The surface this binder covers is mostly helical, a strip of methionine, leucine and small residues bordered by charged side chains. It belongs to the cellobiose-specific IIA component of the PTS system from Breznakia.

Target sequence: MNEEIVEQAMTIILHAGNAKATVIEAMNAFVENNDVEMVKNKIDEAGKELGKAHEIQTSLLFDEMQGKDSKVGILMVHAQDHFMNAITIRDLANIMIQMAERKQ

The starting minibinder, 87 residues long: SEAERKRQRRIEYEIMFLILEIVSELLTLEEIRALVEKIEEKLKELEEDNPMIPDIKKFVDAVKAGESSETLRKMAQELGEMLLASR

Modelled complex:
């Protein structure tokens, strides 16, 4: 077991999960309180969290470009799925808030 | 032994993964309790002096005390951050 790769994957999952939950919880609260600024702040918070996962992904990608041979295990695939889903959720939430603002 | 140390590290990572499932998924209280039961079973396989045990038991106690799913997810987030930082 390559412990460094396992820990990198788990760290990506952690940051992606935190970002997803931050955005989803903000949008759920928005349904009740209509607070656009709270959601925008939570989207920014999620973006900073996703930045931490992005740094790990970028490092792994640059290692690969430099010719390092790393086997991609299912845990890292799972981590990438969470990362990309969290990015999509954040981007969609940003569009939804802009739509909500325009309907007034 | 080396084999037992490897087994202990594997169990530690399995517990950390289960905690991260609570962080990364939108789980019902029932689903969280089911994962915590698995965590409790795996805790029994750790050596008694494993430094992860006190913090994980605190989380297990919060689940049994009936905290909300939102509170439990935030506790799992903090626990996961702490466990990963200690590696």
């Amino acid at each position: 077991m390559n412990e460094e790769i396992v820990e990198q994957a788990m760290t990506i999952i952690l940051h992606a999960g935190n970002a997803k939950a931050t955005v989803i919880e903000a949008m759920n609260a928005f349904v009740e309180n209509n607070d656009v600024e709270m959601v925008k702040n939570k989207i920014d918070e999620a973006g900073k969290e996703l930045g931490k996962a992005h740094e790990i992904q970028t490092s792994l990608l640059f290692d690969e470009m430099q010719g390092k041979d790393s086997k991609v295990g299912i845990l890292m695939v799972h981590a990438q799925d969470h990362f990309m889903n969290a990015i999509t959720i954040r981007d969609l939430a940003n569009i939804m808030i802009q739509m909500a603002e325009r309907k007034q | 032994s080396e084999a037992e140390r490897k087994r202990q590290r594997r169990i530690e990572y399995e517990i950390m993964f289960l905690i991260l499932e609570i962080v990364s998924e939108l789980l019902t209280l029932e689903e969280i309790r089911a994962l915590v039961e698995k965590i409790e079973e795996k805790l029994k396989e750790l050596e008694e002096d494993n430094p992860m045990i006190p913090d994980i038991k605190k989380f297990v106690d919060a689940v049994k005390a009936g905290e909300s799913s939102e509170t439990l997810r935030k506790m799992a987030q903090e626990l996961g951050e702490m466990l990963l930082a200690s590696r």

The binder meets this surface mainly through helices 1 and 4. Each mutant is made from, and compared with, the best design so far, called the template. All structures and effects described here are computed predictions, and none has been checked by experiment.

Problem: What happens with Glu21Arg + Arg73Leu, one edit in each contacting helix?

Solution: The mutant ranks far worse. In the template, Glu21 hydrogen-bonds to target His78, while Arg73 rests against target Ala21 and forms a salt bridge with target Glu25. The mutant cannot be placed reliably on the target, and either edit could be responsible.

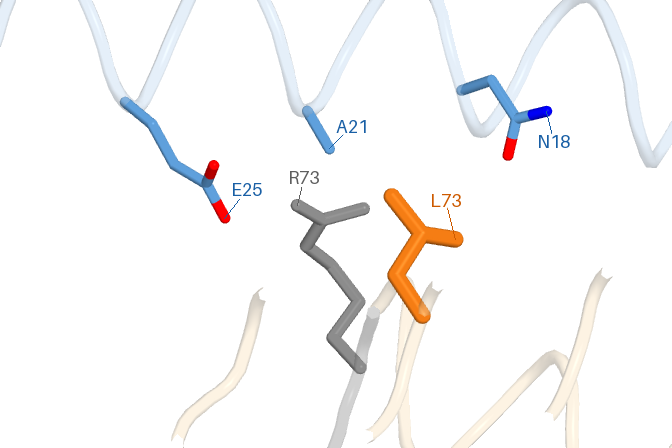
Arg73Leu beside target Asn18, Ala21 and Glu25, with the old side chain gray, the new one orange and target residues blue. These views use one predicted model apiece and draw its polar contacts as dashes; a bond that most other predictions lack is treated as absent in the text.

Problem: How does Arg73Glu fare alone?

Solution: It is predicted to be strongly deleterious, and no dependable complex emerges. Glutamate would put a negative charge beside target Glu25, probably turning a salt bridge into repulsion.

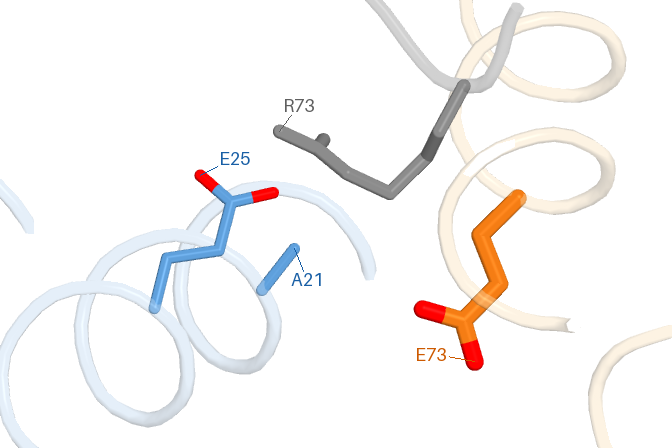
Arg73Glu with target Ala21 and Glu25.

Problem: What follows from Tyr13Glu + Glu81Asp?

Solution: A large predicted loss, with the binder's placement uncertain. Tyr13 in helix 1 spreads over target Met1, Glu3, Val6, Glu7 and Met10, hydrogen-bonding to both glutamates, so an acid seems ill suited there. Aspartate may also fall short of target Leu14 and Asn18, which Glu81 reaches from helix 4.

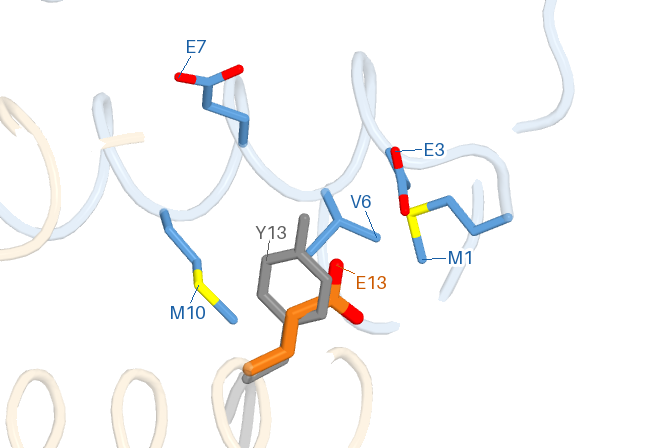
Tyr13Glu among target Met1, Glu3, Val6, Glu7 and Met10.

Problem: Where does Met16Leu + Glu81Leu + Leu84Gln rank?

Solution: It ranks worse. Leu16 preserves helix 1's contact with target Met10, but Leu81 has no lasting partner, and Gln84 in helix 4 trades target Met10 and Leu14 for Glu7. Reduced cover of the hydrophobic strip is a plausible cause.

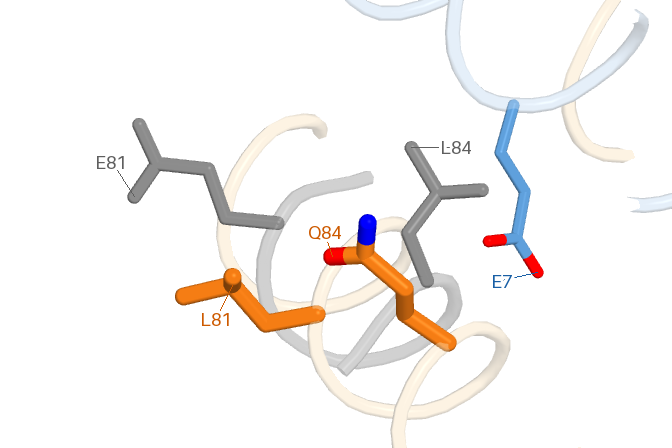
Leu84Gln and Glu81Leu, shown with target Glu7.

Problem: What is the effect of Leu20Glu + Ser24Leu + Glu70Pro?

Solution: The set is predicted to be severely damaging and yields no trustworthy arrangement. In helix 1, a charge replaces the leucine lying on target Met10 and Leu14, and a bulkier residue replaces the serine beside target Lys20 and His82. Proline might also disturb helix 4, but these effects cannot be separated.

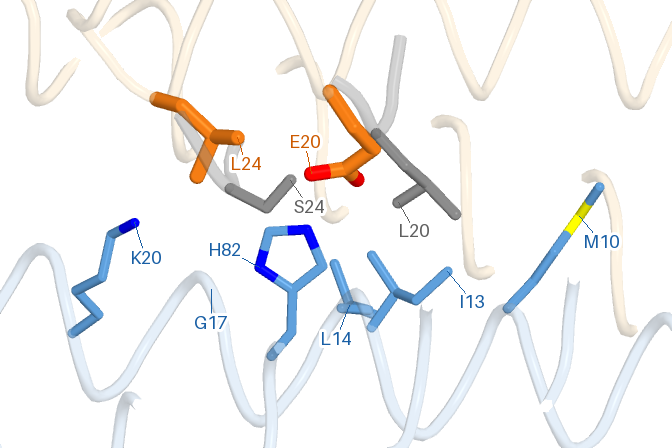
Ser24Leu and Leu20Glu near target Met10, Leu14, Lys20 and His82.

Problem: How does Leu26Val + Glu48Pro + Lys58Glu compare?

Solution: It is predicted to be neutral, so the template stays. Leu26, in a loop, leans on target Ile24, which the shorter valine only grazes. Binder positions 48 and 58 make no persistent target contact before or after.

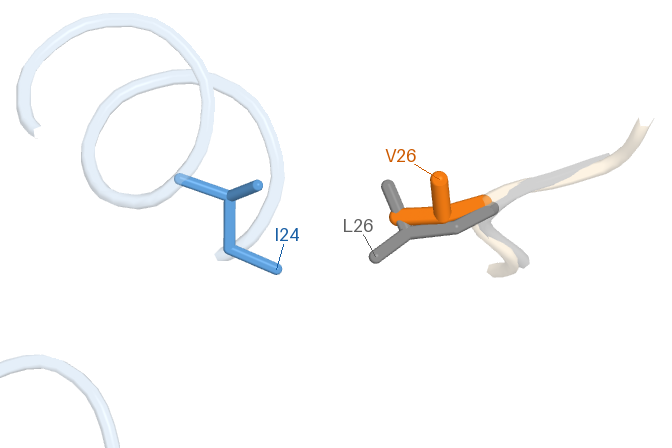
Leu26Val beside target Ile24.

Problem: What does Val23Met do in helix 1?

Solution: It is predicted to diminish binding sharply. Val23 sits over target Gly17, whose lack of a side chain lets the helices approach closely. The mutant has no reliable placement, perhaps because methionine is too long for that space.

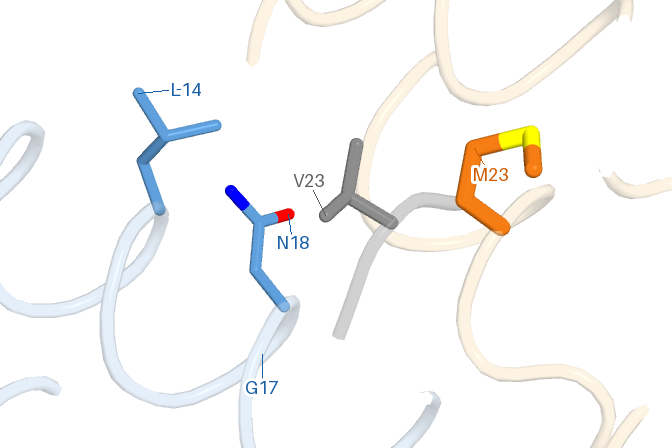
Val23Met with target Leu14, Gly17 and Asn18.

Problem: What comes of Leu20Val + Glu70Leu + Arg73Ala?

Solution: This mutant ranks far worse, and its docking is unresolved. Leu70 removes a negative charge near target Glu25, but Ala73 cannot form the salt bridge to that residue, and Val20 has less reach toward target Met10 and Leu14. Those costs may outweigh any relief.

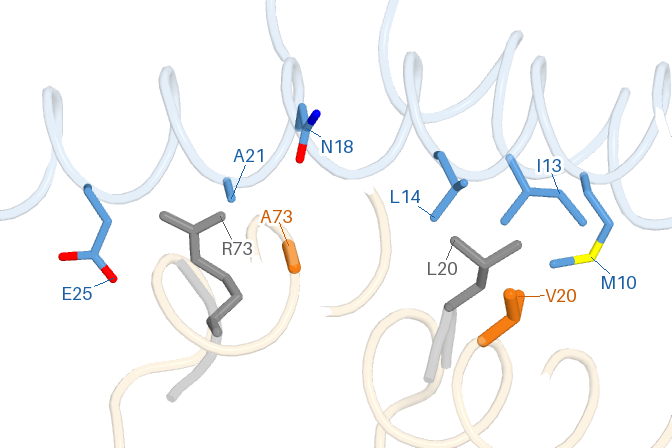
Leu20Val and Arg73Ala with target Met10, Leu14, Ala21 and Glu25.

Problem: How does Leu26Pro fare in the loop after helix 1?

Solution: It ranks better and becomes the template. Proline keeps the contact with target Ile24 and adds Ala21. Nearby, binder Val23 gains target Leu14 and Asn18, although hydrogen bonds to target Glu3 and His78 disappear elsewhere. Since valine brought no gain in its mutant, proline's restricted backbone may be what seats this loop.

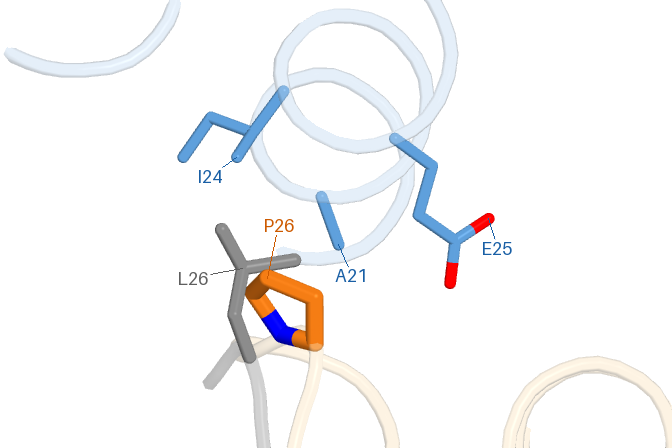
Leu26Pro beside target Ala21, Ile24 and Glu25.

Problem: What happens with Glu70Ile + Arg87Met?

Solution: The pair is predicted to be beneficial and is carried forward. Ile70 lies against target Glu25, where glutamate had brought like charges together. At the binder's tail, Met87 gives up a salt bridge and only brushes target Glu7. Relief of repulsion could explain the gain, though neither edit is tested alone.

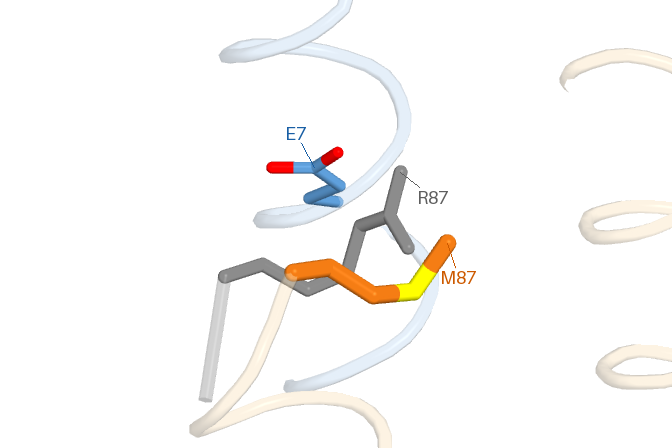
Arg87Met near target Glu7.

Problem: Where does Met16Tyr + Leu20Met + Gln77Asn rank?

Solution: Far worse than the template, with no convincing fit to the target. Met16 and Leu20 together cover target Met10, Ile13 and Leu14, and Gln77 in helix 4 meets target Asn18. Reshaping neighboring side chains may spoil the close hydrophobic packing.

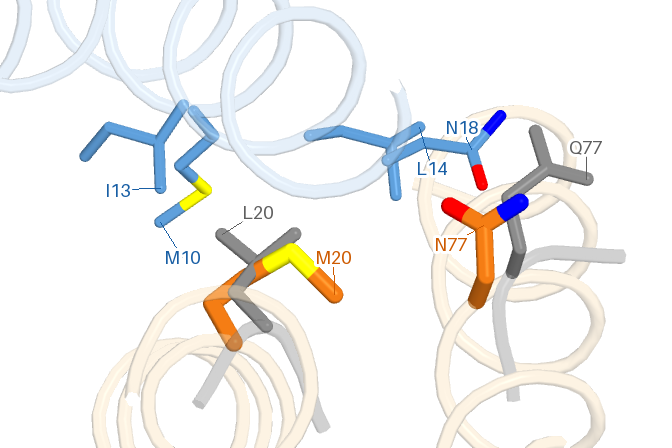
Leu20Met and Gln77Asn with target Met10, Ile13, Leu14 and Asn18.

Problem: What is the effect of Arg9Tyr + Leu20Phe + Val23Ile, all in helix 1?

Solution: They are predicted to be highly deleterious together, leaving the new contacts unknown. Tyrosine cannot reproduce Arg9's salt bridge to target Glu3, while Phe20 and Ile23 both add bulk where the binder meets target Leu14. Lost attraction and crowding are both possible causes.

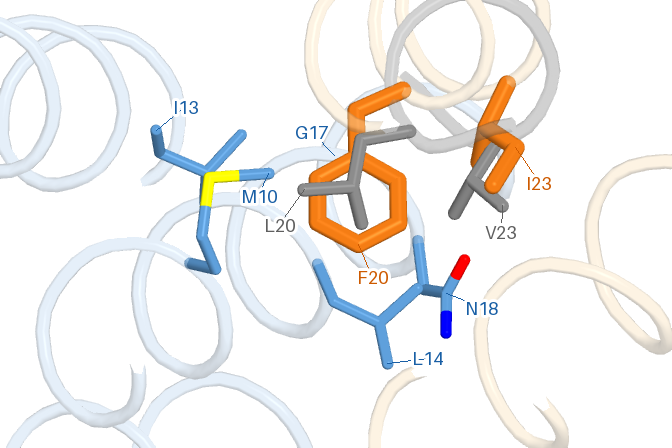
Leu20Phe and Val23Ile with target Met10, Ile13, Leu14, Gly17 and Asn18.

Problem: What follows from Asn50Asp + Ser69Pro + Gln77Ala?

Solution: A predicted gain, and all three edits join the template. Ala77 still touches target Asn18, while Asp50 and Pro69, like their predecessors, have no stable target partner. Binder Lys74 now lies near the like-charged target Lys42. The contacts do not explain the improvement.

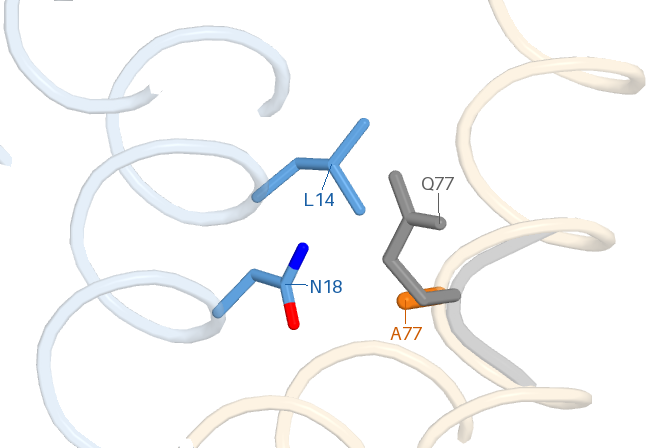
Gln77Ala beside target Leu14 and Asn18.

Problem: How does Arg5Tyr compare, early in helix 1?

Solution: It ranks about the same and is not kept. The salt bridge to target Glu3 gives way to a hydrogen bond and packing with that residue, while binder Tyr13 loses touch with it. The exchange appears roughly even.

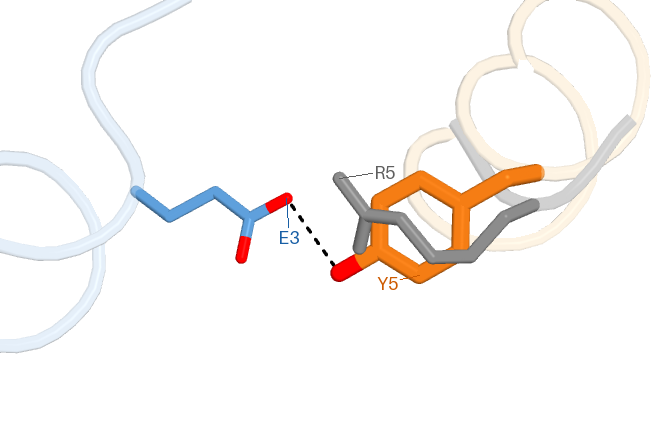
Arg5Tyr beside target Glu3.

Problem: What does Glu81Lys do in helix 4?

Solution: It is predicted to be very damaging. Glu81 lies against target Leu14, whereas lysine reaches target Met10 and forms a salt bridge with target Glu7. The binder shifts, and its Tyr13 loses packing on target Glu3 and Val6 and the hydrogen bond to Glu7. The new salt bridge seems to come at the expense of the wider fit.

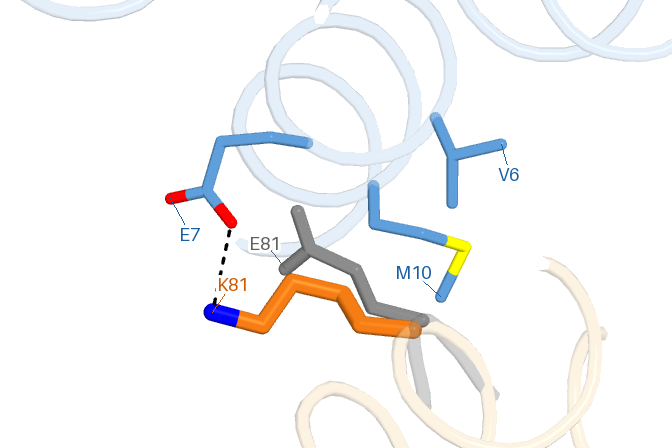
Glu81Lys with target Val6, Glu7 and Met10.

Problem: What comes of Arg10Gln in helix 1?

Solution: It is predicted to be tolerated, with no real change, and the template stays. Arginine has no regular target contact and glutamine merely skims target Met1, suggesting a peripheral position.

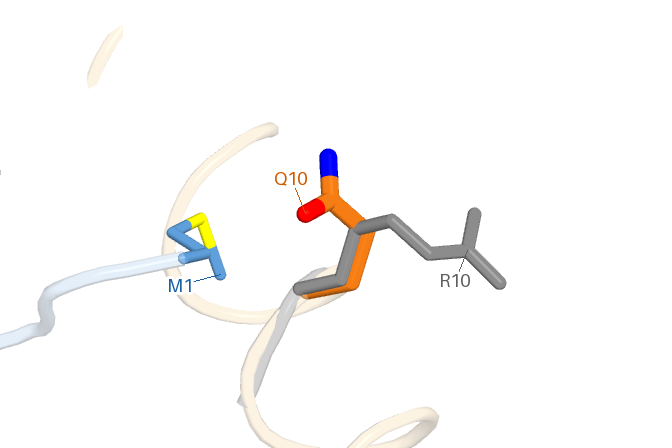
Arg10Gln near target Met1.

Problem: How does Phe17Gly fare in the same helix?

Solution: It ranks far worse. The ring rests on target Met10 and Leu75, and glycine holds neither. The binder moves, picking up some contacts but losing others at target Val6 and Asn18. An unfilled hydrophobic space probably matters, as may glycine's tendency to loosen helices.

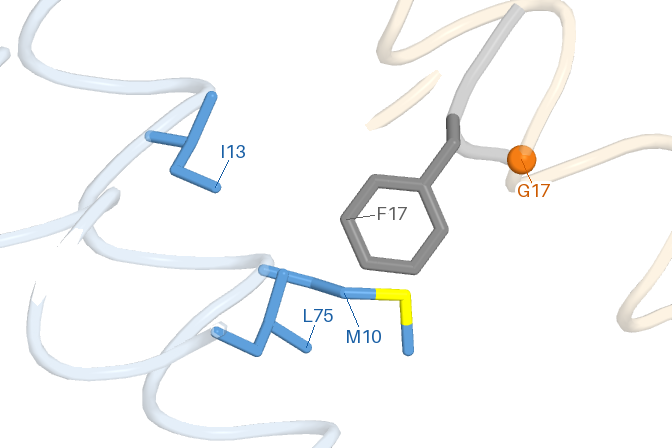
Phe17Gly with target Met10, Ile13 and Leu75.

Problem: What happens with Lys6Tyr + Leu20Val?

Solution: The pair is predicted to diminish binding and is dropped. Binder position 6 has no settled target contact either way. Val20 retains target Ile13 and Leu14 but misses Met10, and contacts along helix 4 rearrange, with Glu81 leaving target Leu14 for His15 and Lys52. Valine's shorter reach is a plausible cause, though it is not isolated.

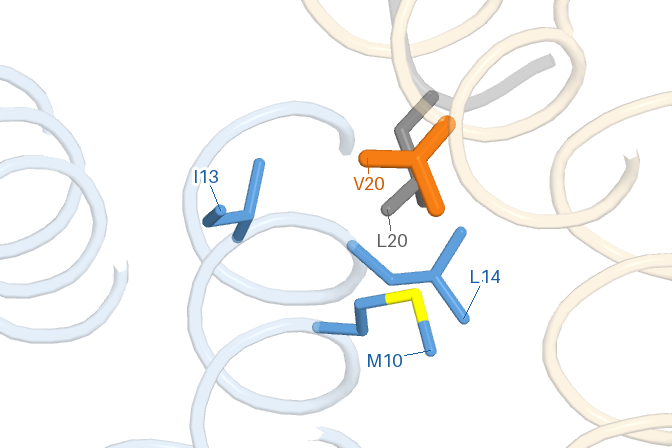
Leu20Val with target Met10, Ile13 and Leu14.

The best design overall carries Leu26Pro + Asn50Asp + Ser69Pro + Glu70Ile + Gln77Ala + Arg87Met. It ranks far better than the start, and its interface is predicted with confidence.

Its sequence: SEAERKRQRRIEYEIMFLILEIVSEPLTLEEIRALVEKIEEKLKELEEDDPMIPDIKKFVDAVKAGESPITLRKMAAELGEMLLASM

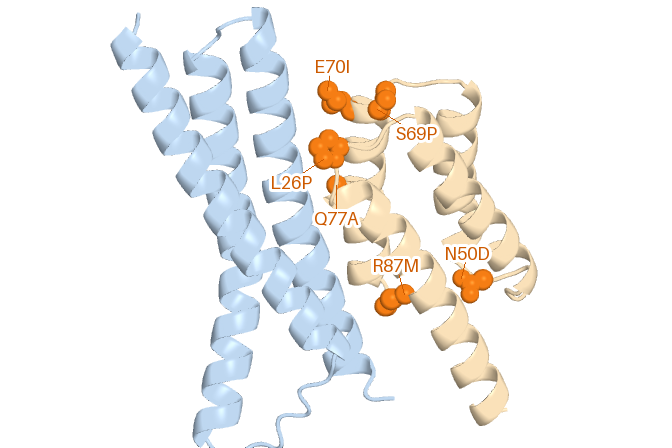
The whole final complex, with the target pale blue, the binder pale orange and side chains that differ from the start as orange spheres.

The predictions favor a binder that closely covers target Met10, Ile13 and Leu14 with hydrophobic side chains, here Met16, Phe17, Leu20, Val23 and Leu84. Size appears to matter as well as greasiness: the binder does best with a ring at 17, leucine at 20 and a compact valine at 23. At one end of the strip, binder Tyr13 supplies broad packing and a hydrogen bond to target Glu7. At the other, the favored binder has proline at 26, an uncharged residue at 70 and arginine at 73 to pair with target Glu25.

The predictions argue against acids facing the target's glutamates or its hydrophobic strip, extra bulk at binder positions 20 and 23, glycine at 17 and lysine at 81, though some of this evidence comes from combined edits. Binder positions 5 and 10, at the rim, appear to leave more freedom.